# Substitutions in an antibody Fv against ribonuclease VapC

The target was the bacterial ribonuclease VapC: MAVLLDTNVVSELLRPSPNPTVERWVAGHEAADLCFSAVGEAELRYGVALLPAGRRRDALAGAVEAILREDFEDRLLPFDSRAAREYANIAASRRIAGRPVAPGNCQIAAIARSRGLTVATRNVRDFADMEIELVDPWAKP

The starting Fv, with heavy and light chains each numbered sequentially, was: VH: QVQLVQSGAEVKKPGASVKVSCKASGYDFTVRQLHWVRQAPGQGLEWMGYINMYNGSPKYNEKFKGKATMTSDTSASTAYMELSSLRSDDTAVYYCARTIILSRALRYWGQGTTVTVSS VL: DIVMTQSPSTLSASVGDRVTITCKASQSVNNKLAWYQQKPGKAPKLLISDAKTLESGVPSRFSGSGSGTEFTLTISSLQPDDFATYFCQQYYDEPITFGQGTKLEIK

Backbone model:
């Protein structure tokens, strides 16, 4: 079953000592079923850009480049016209409900919904009521 | 493009030690786990363990504890494996190999370092 | 330790043949199984991960199947370049273990 990873899941995997529960969750999937998004890529690269110049920034930049090129390859999903249609519906629905969603989260949800993907995220509440399947890799079995 | 380049062949006498290096290059220089695999002449492959390149923490196959010592120099993108108290049955080709983050299959391999232990 | 047992140990075949190599695990490894090709004097090359996922650049004549304890590597139409030794490897549990290898000889 294909899953779109929110940025916080990928950020966890890039930490020196990732949470073991998240690592086991990832290990329970075929690598080919794990997708990421261009929105998530932007968030990762932005986070690197905010770090002071030095060895830490260079190491994280290398790790980000490696996971994007080696792990995800052609599973780095764009925010395309199909996702844009879903975005409009999600954002409008959440605004009408009085629970506006941050643009980045809405874009990720829109990508997932346009492709029928489950979203993996630490922050399931941020994605509530968007008609997408959700999973929290940090949740204990 | 990821490359793992290993140090050259070694010939040693029993009781000596040897240190093999594995340098990572390309845009993937911050390898998280670098694995060591050995292959005795005409034999299959044996996993020896790995070292976490971020923090230098090794994990050994129990079979090789006390024989192998794995270290790293993160600034040089280089992992090392030292074999102590060499015996003739330590004669083998020693490979470094690396996973990707989402999979523990060994996608990238060094060219191998032949260690020959003879009197 | 999870023991990986390959069969056959040696296989002779002709160019164009369909060949199958099997790998049996002593306990379930789910789909965490890889296949490697090794030519004389060279490092192993990853062909298949997660039992059936073909690695980038690997010819489509290679395929993998199975889950749990029994796995197969199939070459649908053998080519001269396929002469090699093939290893299965589980990465479900530590220590990571390999099969003993299958030497594929081309007649």
């Amino acid at each position: 079953m294909a899953v779109l990873l929110d940025t916080n899941v990928v950020s966890e995997l890039l930490r020196p000592s990732p949470n073991p529960t998240v690592e086991r969750w990832v290990a329970g999937h075929e690598a080919a079923d794990l997708c990421f998004s261009a929105v998530g890529e932007a968030e990762l690269r932005y986070g690197v850009a905010l770090l002071p110049a030095g060895r830490r920034r260079d190491a994280l930049a290398g790790a980000v480049e490696a996971i994007l090129r080696e792990d995800f390859e052609d599973r780095l999903l764009p925010f395309d016209s199909r996702a844009a249609r879903e975005y409009a519906n999600i954002a409008a629905s959440r605004r009408i409900a009085g629970r506006p969603v941050a643009p980045g989260n809405c874009q990720i949800a829109a990508i997932a919904r346009s492709r029928g993907l489950t979203v993996a995220t630490r922050n399931v509440r941020d994605f509530a009521d968007m008609e997408i399947e959700l999973v929290d890799p940090w949740a204990k079995p | 493009q990821v490359q793992l380049v290993q140090s050259g062949a070694e010939v040693k006498k029993p009781g000596a030690s040897v240190k093999v290096s594995c340098k990572a290059s390309g845009y993937d220089f911050t390898v998280r786990q670098l694995h060591w695999v050995r292959q005795a002449p005409g034999q299959g492959l044996e996993w020896m363990g790995y070292i976490n390149m971020y923090n230098g923490s090794p994990k050994y196959n129990e079979k090789f504890k006390g024989k192998a010592t794995m270290t790293s120099d993160t600034s040089a993108s280089t992992a090392y494996m030292e074999l102590s108290s060499l015996r003739s049955d330590d004669t083998a080709v020693y490979y470094c190999a690396r996973t990707i983050i989402l999979s523990r299959a060994l996608r990238y391999w060094g060219q191998g370092t032949t260690v020959t232990v003879s009197s | 330790d999870i023991v990986m047992t390959q069969s056959p140990s040696t296989l002779s075949a002709s160019v164009g043949d369909r060949v199958t190599i099997t790998c049996k695990a002593s306990q379930s490894v789910n789909n965490k199984l890889a296949w490697y090709q090794q030519k004389p004097g060279k490092a192993p090359k990853l062909l298949i991960s997660d039992a059936k996922t073909l690695e980038s650049g690997v010819p489509s004549r290679f395929s993998g199947s199975g889950s749990g304890t029994e796995f197969t590597l199939t070459i649908s139409s053998l080519q001269p370049d396929d002469f090699a030794t093939y290893f299965c490897q589980q990465y479900y549990d530590e220590p990571i273990t390999f099969g003993q290898g299958t030497k594929l000889e081309i007649k």

All structures and outcomes described here are computed predictions, and none was measured in the laboratory.

## Round 1: heavy R98D

Heavy R98, in CDR-H3, formed a salt bridge with target E70 and was replaced by aspartate. The modelled interface deteriorated sharply, and the Fv could no longer be placed reliably on VapC. Putting one carboxylate opposite another probably turned attraction into repulsion. The starting design remained the template, the best design so far.

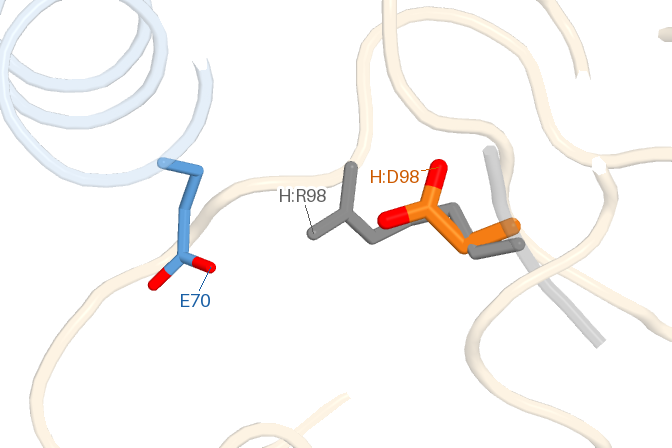
Heavy R98D beside target E70, with the old side chain in gray, the new one in orange and the target in blue. Each close-up shows one of several predicted models, with close polar atoms joined by dashes; only those that persist from model to model count as bonds in the text.

## Round 2: heavy I100R

Arginine replaced heavy I100, a CDR-H3 residue that lay against target E70 and D71. The predicted effect was positive, and this became the template.

R100 rested on E70 without forming a salt bridge. Elsewhere, heavy Y27 gained contact with target E70 and heavy L102 with target I67, while heavy R107 lost its bonds to target E70 and E73. A positive charge plausibly suited this acidic patch, although the surrounding rearrangement may also have contributed.

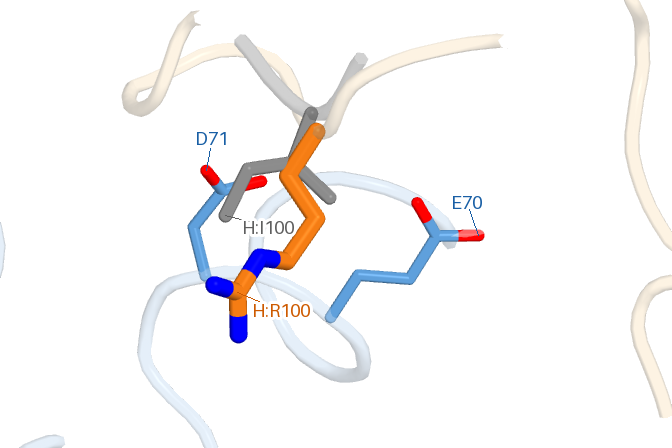
Heavy I100R with target E70 and D71.

## Round 3: heavy R98H

Heavy R98, the salt-bridge partner of target E70, was next changed to histidine. The variant was expected to be a much weaker binder and was dropped. No dependable binding geometry emerged. Histidine is shorter than arginine and mostly neutral, which suggested that losing the salt bridge was costly even without a charge reversal.

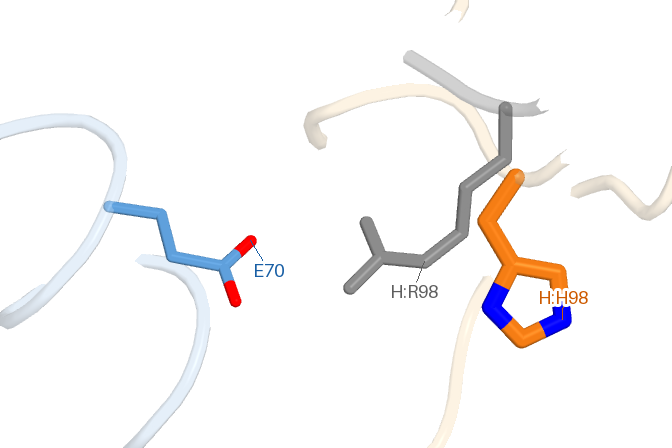
Heavy R98H with target E70.

## Round 4: heavy R100Y

Tyrosine took the place of heavy R100, which leaned on target E70. The modelled interface deteriorated, so arginine stayed. The ring touched both E70 and D71, and heavy N52 gained a hydrogen bond to the backbone of target P16. Since isoleucine and tyrosine each touched both acids yet trailed arginine, charge probably mattered more here than packing.

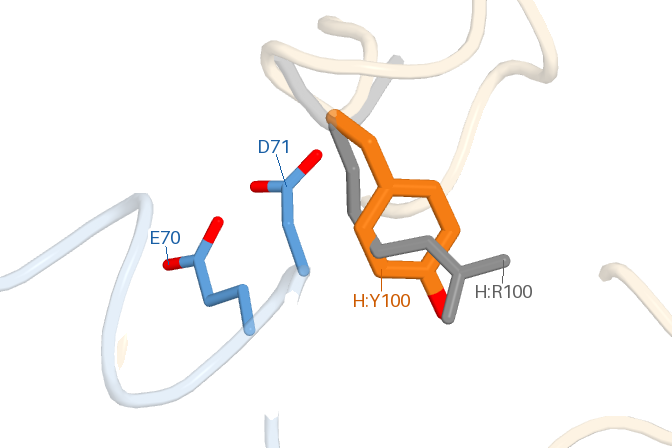
Heavy R100Y with target E70 and D71.

## Round 5: light D50N

Light D50, in CDR-L2, was hydrogen-bonded to the backbone of target A31 and was exchanged for asparagine. The predicted effect was strongly negative, and the template was kept. The complex was too uncertain for its contacts to be read. Asparagine is nearly the same size, so the loss may reflect the missing charge or the swap of an acceptor oxygen for a donor group.

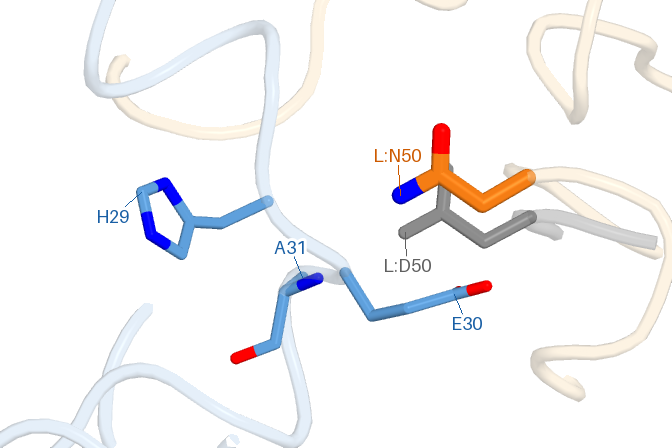
Light D50N with target H29, E30 and A31.

## Round 6: heavy Y54R

Heavy Y54, in CDR-H2, sat against target P16 and was changed to arginine. The modelled interface improved, and Y54R joined I100R in the template.

R54 kept the proline contact and added a hydrogen bond to the backbone of target L14. Heavy Y27 also reached target G62, while heavy V31 lost touch with target A63. Either the new bond or the removal of a rigid ring beside this target loop could have explained the gain.

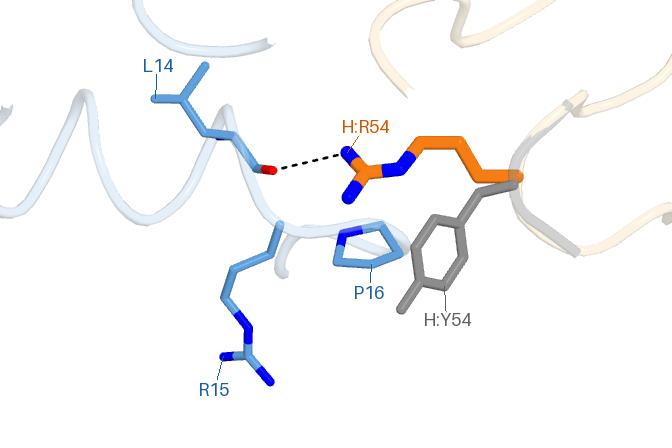
Heavy Y54R with target L14, R15 and P16.

## Round 7: heavy R54W

Tryptophan replaced heavy R54, which touched target P16 and bonded to the L14 backbone. This design was expected to be a far weaker binder and was set aside. The indole contacted target P16 and A59, but the hydrogen bond was gone. Taken with tyrosine, this suggested that bulky aromatics fitted poorly here.

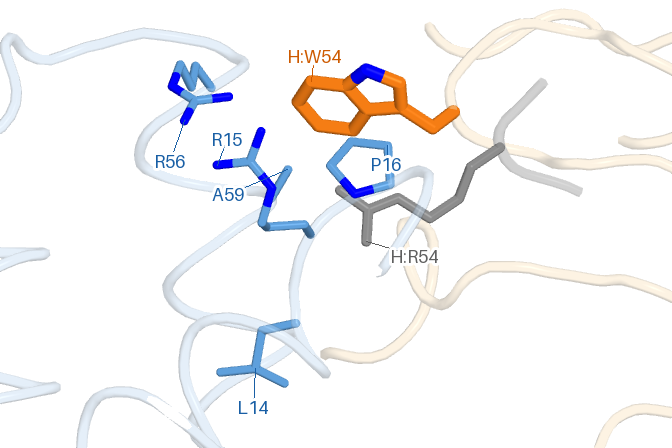
Heavy R54W with target L14, R15, P16, R56 and A59.

## Round 8: heavy R104Y

Heavy R104, in CDR-H3, only grazed target E23 and was changed to tyrosine. The predicted effect was about neutral, and the template stood. Y104 merely brushed target E23 and A27, and heavy Y27 lost its contact with target G62. Position 104 seemed too peripheral for either side chain to contribute much.

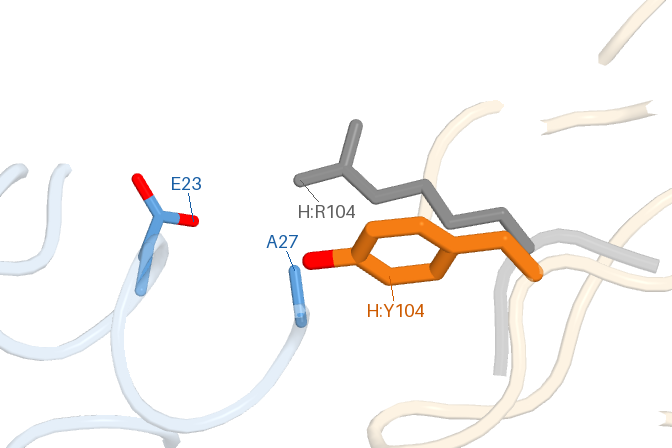
Heavy R104Y with target E23 and A27.

## Round 9: heavy R54V

Heavy R54, with its contacts to target L14 and P16, was shortened to valine. The modelled interface was about as good as before, and arginine was retained. Valine still met P16, although the L14 hydrogen bond disappeared, as did the contact between heavy Y27 and target G62. The bond therefore looked dispensable, and the gain in round 6 more likely came from removing the ring.

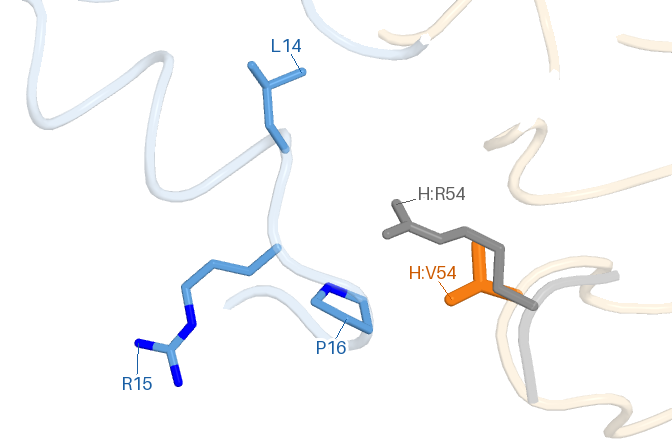
Heavy R54V with target L14, R15 and P16.

## Round 10: heavy R54M

Methionine, flexible but uncharged, was substituted for heavy R54 beside target L14 and P16. Predicted binding was essentially unchanged, so the template stayed. M54 lay against P16 without the backbone bond, and heavy T74 gained a hydrogen bond to target R55. Position 54 apparently did not need a positive charge.

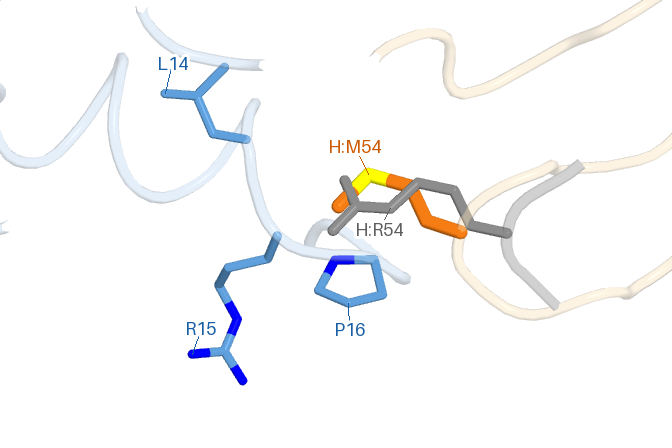
Heavy R54M with target L14, R15 and P16.

## Round 11: heavy R54L

The same heavy R54, bonded to target L14 and resting on P16, was changed to leucine. The variant was expected to bind about as well as the template and was not carried forward. Leucine kept only the P16 contact, consistent with a non-aromatic side chain against the proline being sufficient.

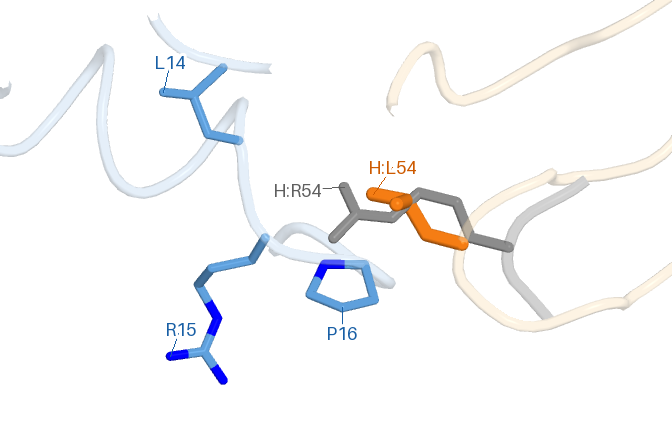
Heavy R54L with target L14, R15 and P16.

## Round 12: heavy L102P

Proline replaced heavy L102 in CDR-H3, whose side chain nestled among target L34, D71 and F72 while its backbone hydrogen-bonded to D71. The modelled interface deteriorated severely, and leucine was kept. No convincing bound arrangement remained. Proline lacks an amide hydrogen, restricts the backbone and has less reach, so it probably compromised both the bond and the hydrophobic packing.

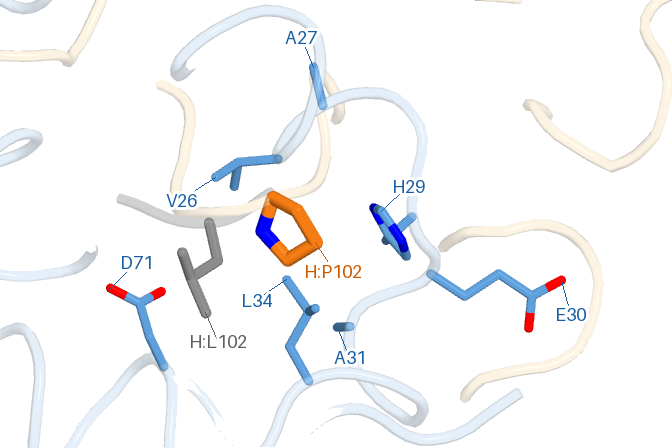
Heavy L102P with target V26, A27, H29, E30, A31, L34 and D71.

## Round 13: light D50S

In the current template, light D50 lay against target E30 and bonded to the A31 backbone. Changing it to serine had a negative predicted effect, so aspartate remained. S50 scarcely reached E30 and made no bond to A31, presumably because it was too short. Serine and asparagine both pointed to a preference for the carboxylate, though the contacts did not explain why asparagine cost more.

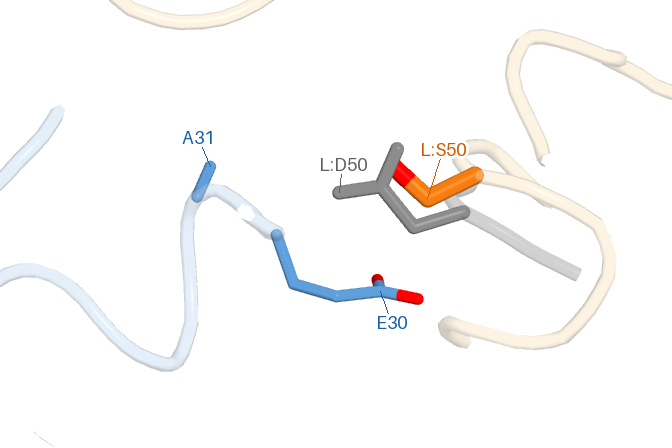
Light D50S with target E30 and A31.

## Round 14: heavy D28T

Heavy D28, in CDR-H1, made only glancing contact with target A59 and G62 and was replaced by threonine. The result was expected to be a stronger binder and became the template.

T28 had no persistent contact with VapC, so direct interactions did not explain the gain. Removing a negative charge near the target helix carrying D58 and E65 may have helped, or the loop may have settled differently.

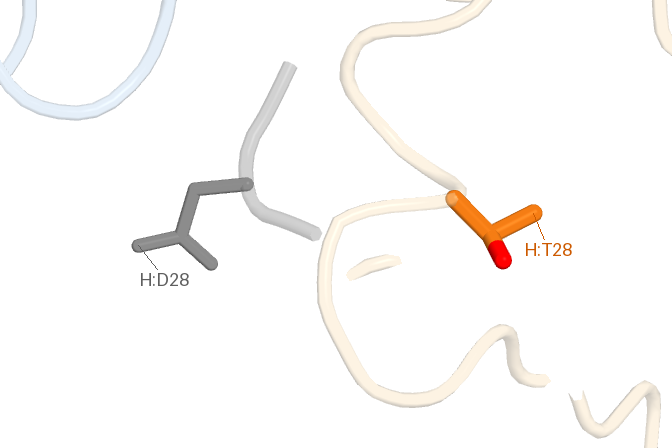
Heavy D28T, with the old binder laid onto the new pose and no target residue close enough to be drawn.

## Heavy D28T/Y54R/I100R

The best design combined these three substitutions. Its complex was confidently modelled, and it was expected to be a much stronger binder than the starting Fv.

Its sequence was: VH: QVQLVQSGAEVKKPGASVKVSCKASGYTFTVRQLHWVRQAPGQGLEWMGYINMRNGSPKYNEKFKGKATMTSDTSASTAYMELSSLRSDDTAVYYCARTRILSRALRYWGQGTTVTVSS VL: DIVMTQSPSTLSASVGDRVTITCKASQSVNNKLAWYQQKPGKAPKLLISDAKTLESGVPSRFSGSGSGTEFTLTISSLQPDDFATYFCQQYYDEPITFGQGTKLEIK

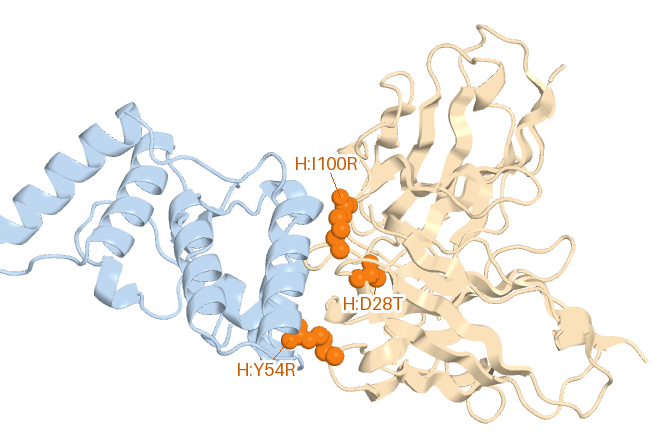
The whole final complex, with VapC in pale blue, the Fv in pale orange and the side chains that differ from the start as orange spheres.

## What the predictions favored

The predictions favored a CDR-H3 matched to target E70 and D71, with arginine at heavy 98 for the salt bridge and another at heavy 100. Heavy I101 and L102 offered backbone hydrogen bonds to D71 and, between them, hydrophobic side chains to target L34, I67 and F72.

At target E30 and A31, aspartate was preferred at light 50. Against target P16, heavy 54 did about equally well with arginine, valine, methionine or leucine, and at heavy 28 threonine was favored over aspartate. Heavy Y27, T30 and R32 and light N31 and K32 also made hydrogen bonds in the final model, but were never varied.

The changes to avoid, on these predictions, were losing the long cation at heavy 98, placing proline at heavy 102, removing the carboxylate at light 50, and putting a large aromatic ring at heavy 54 or 100.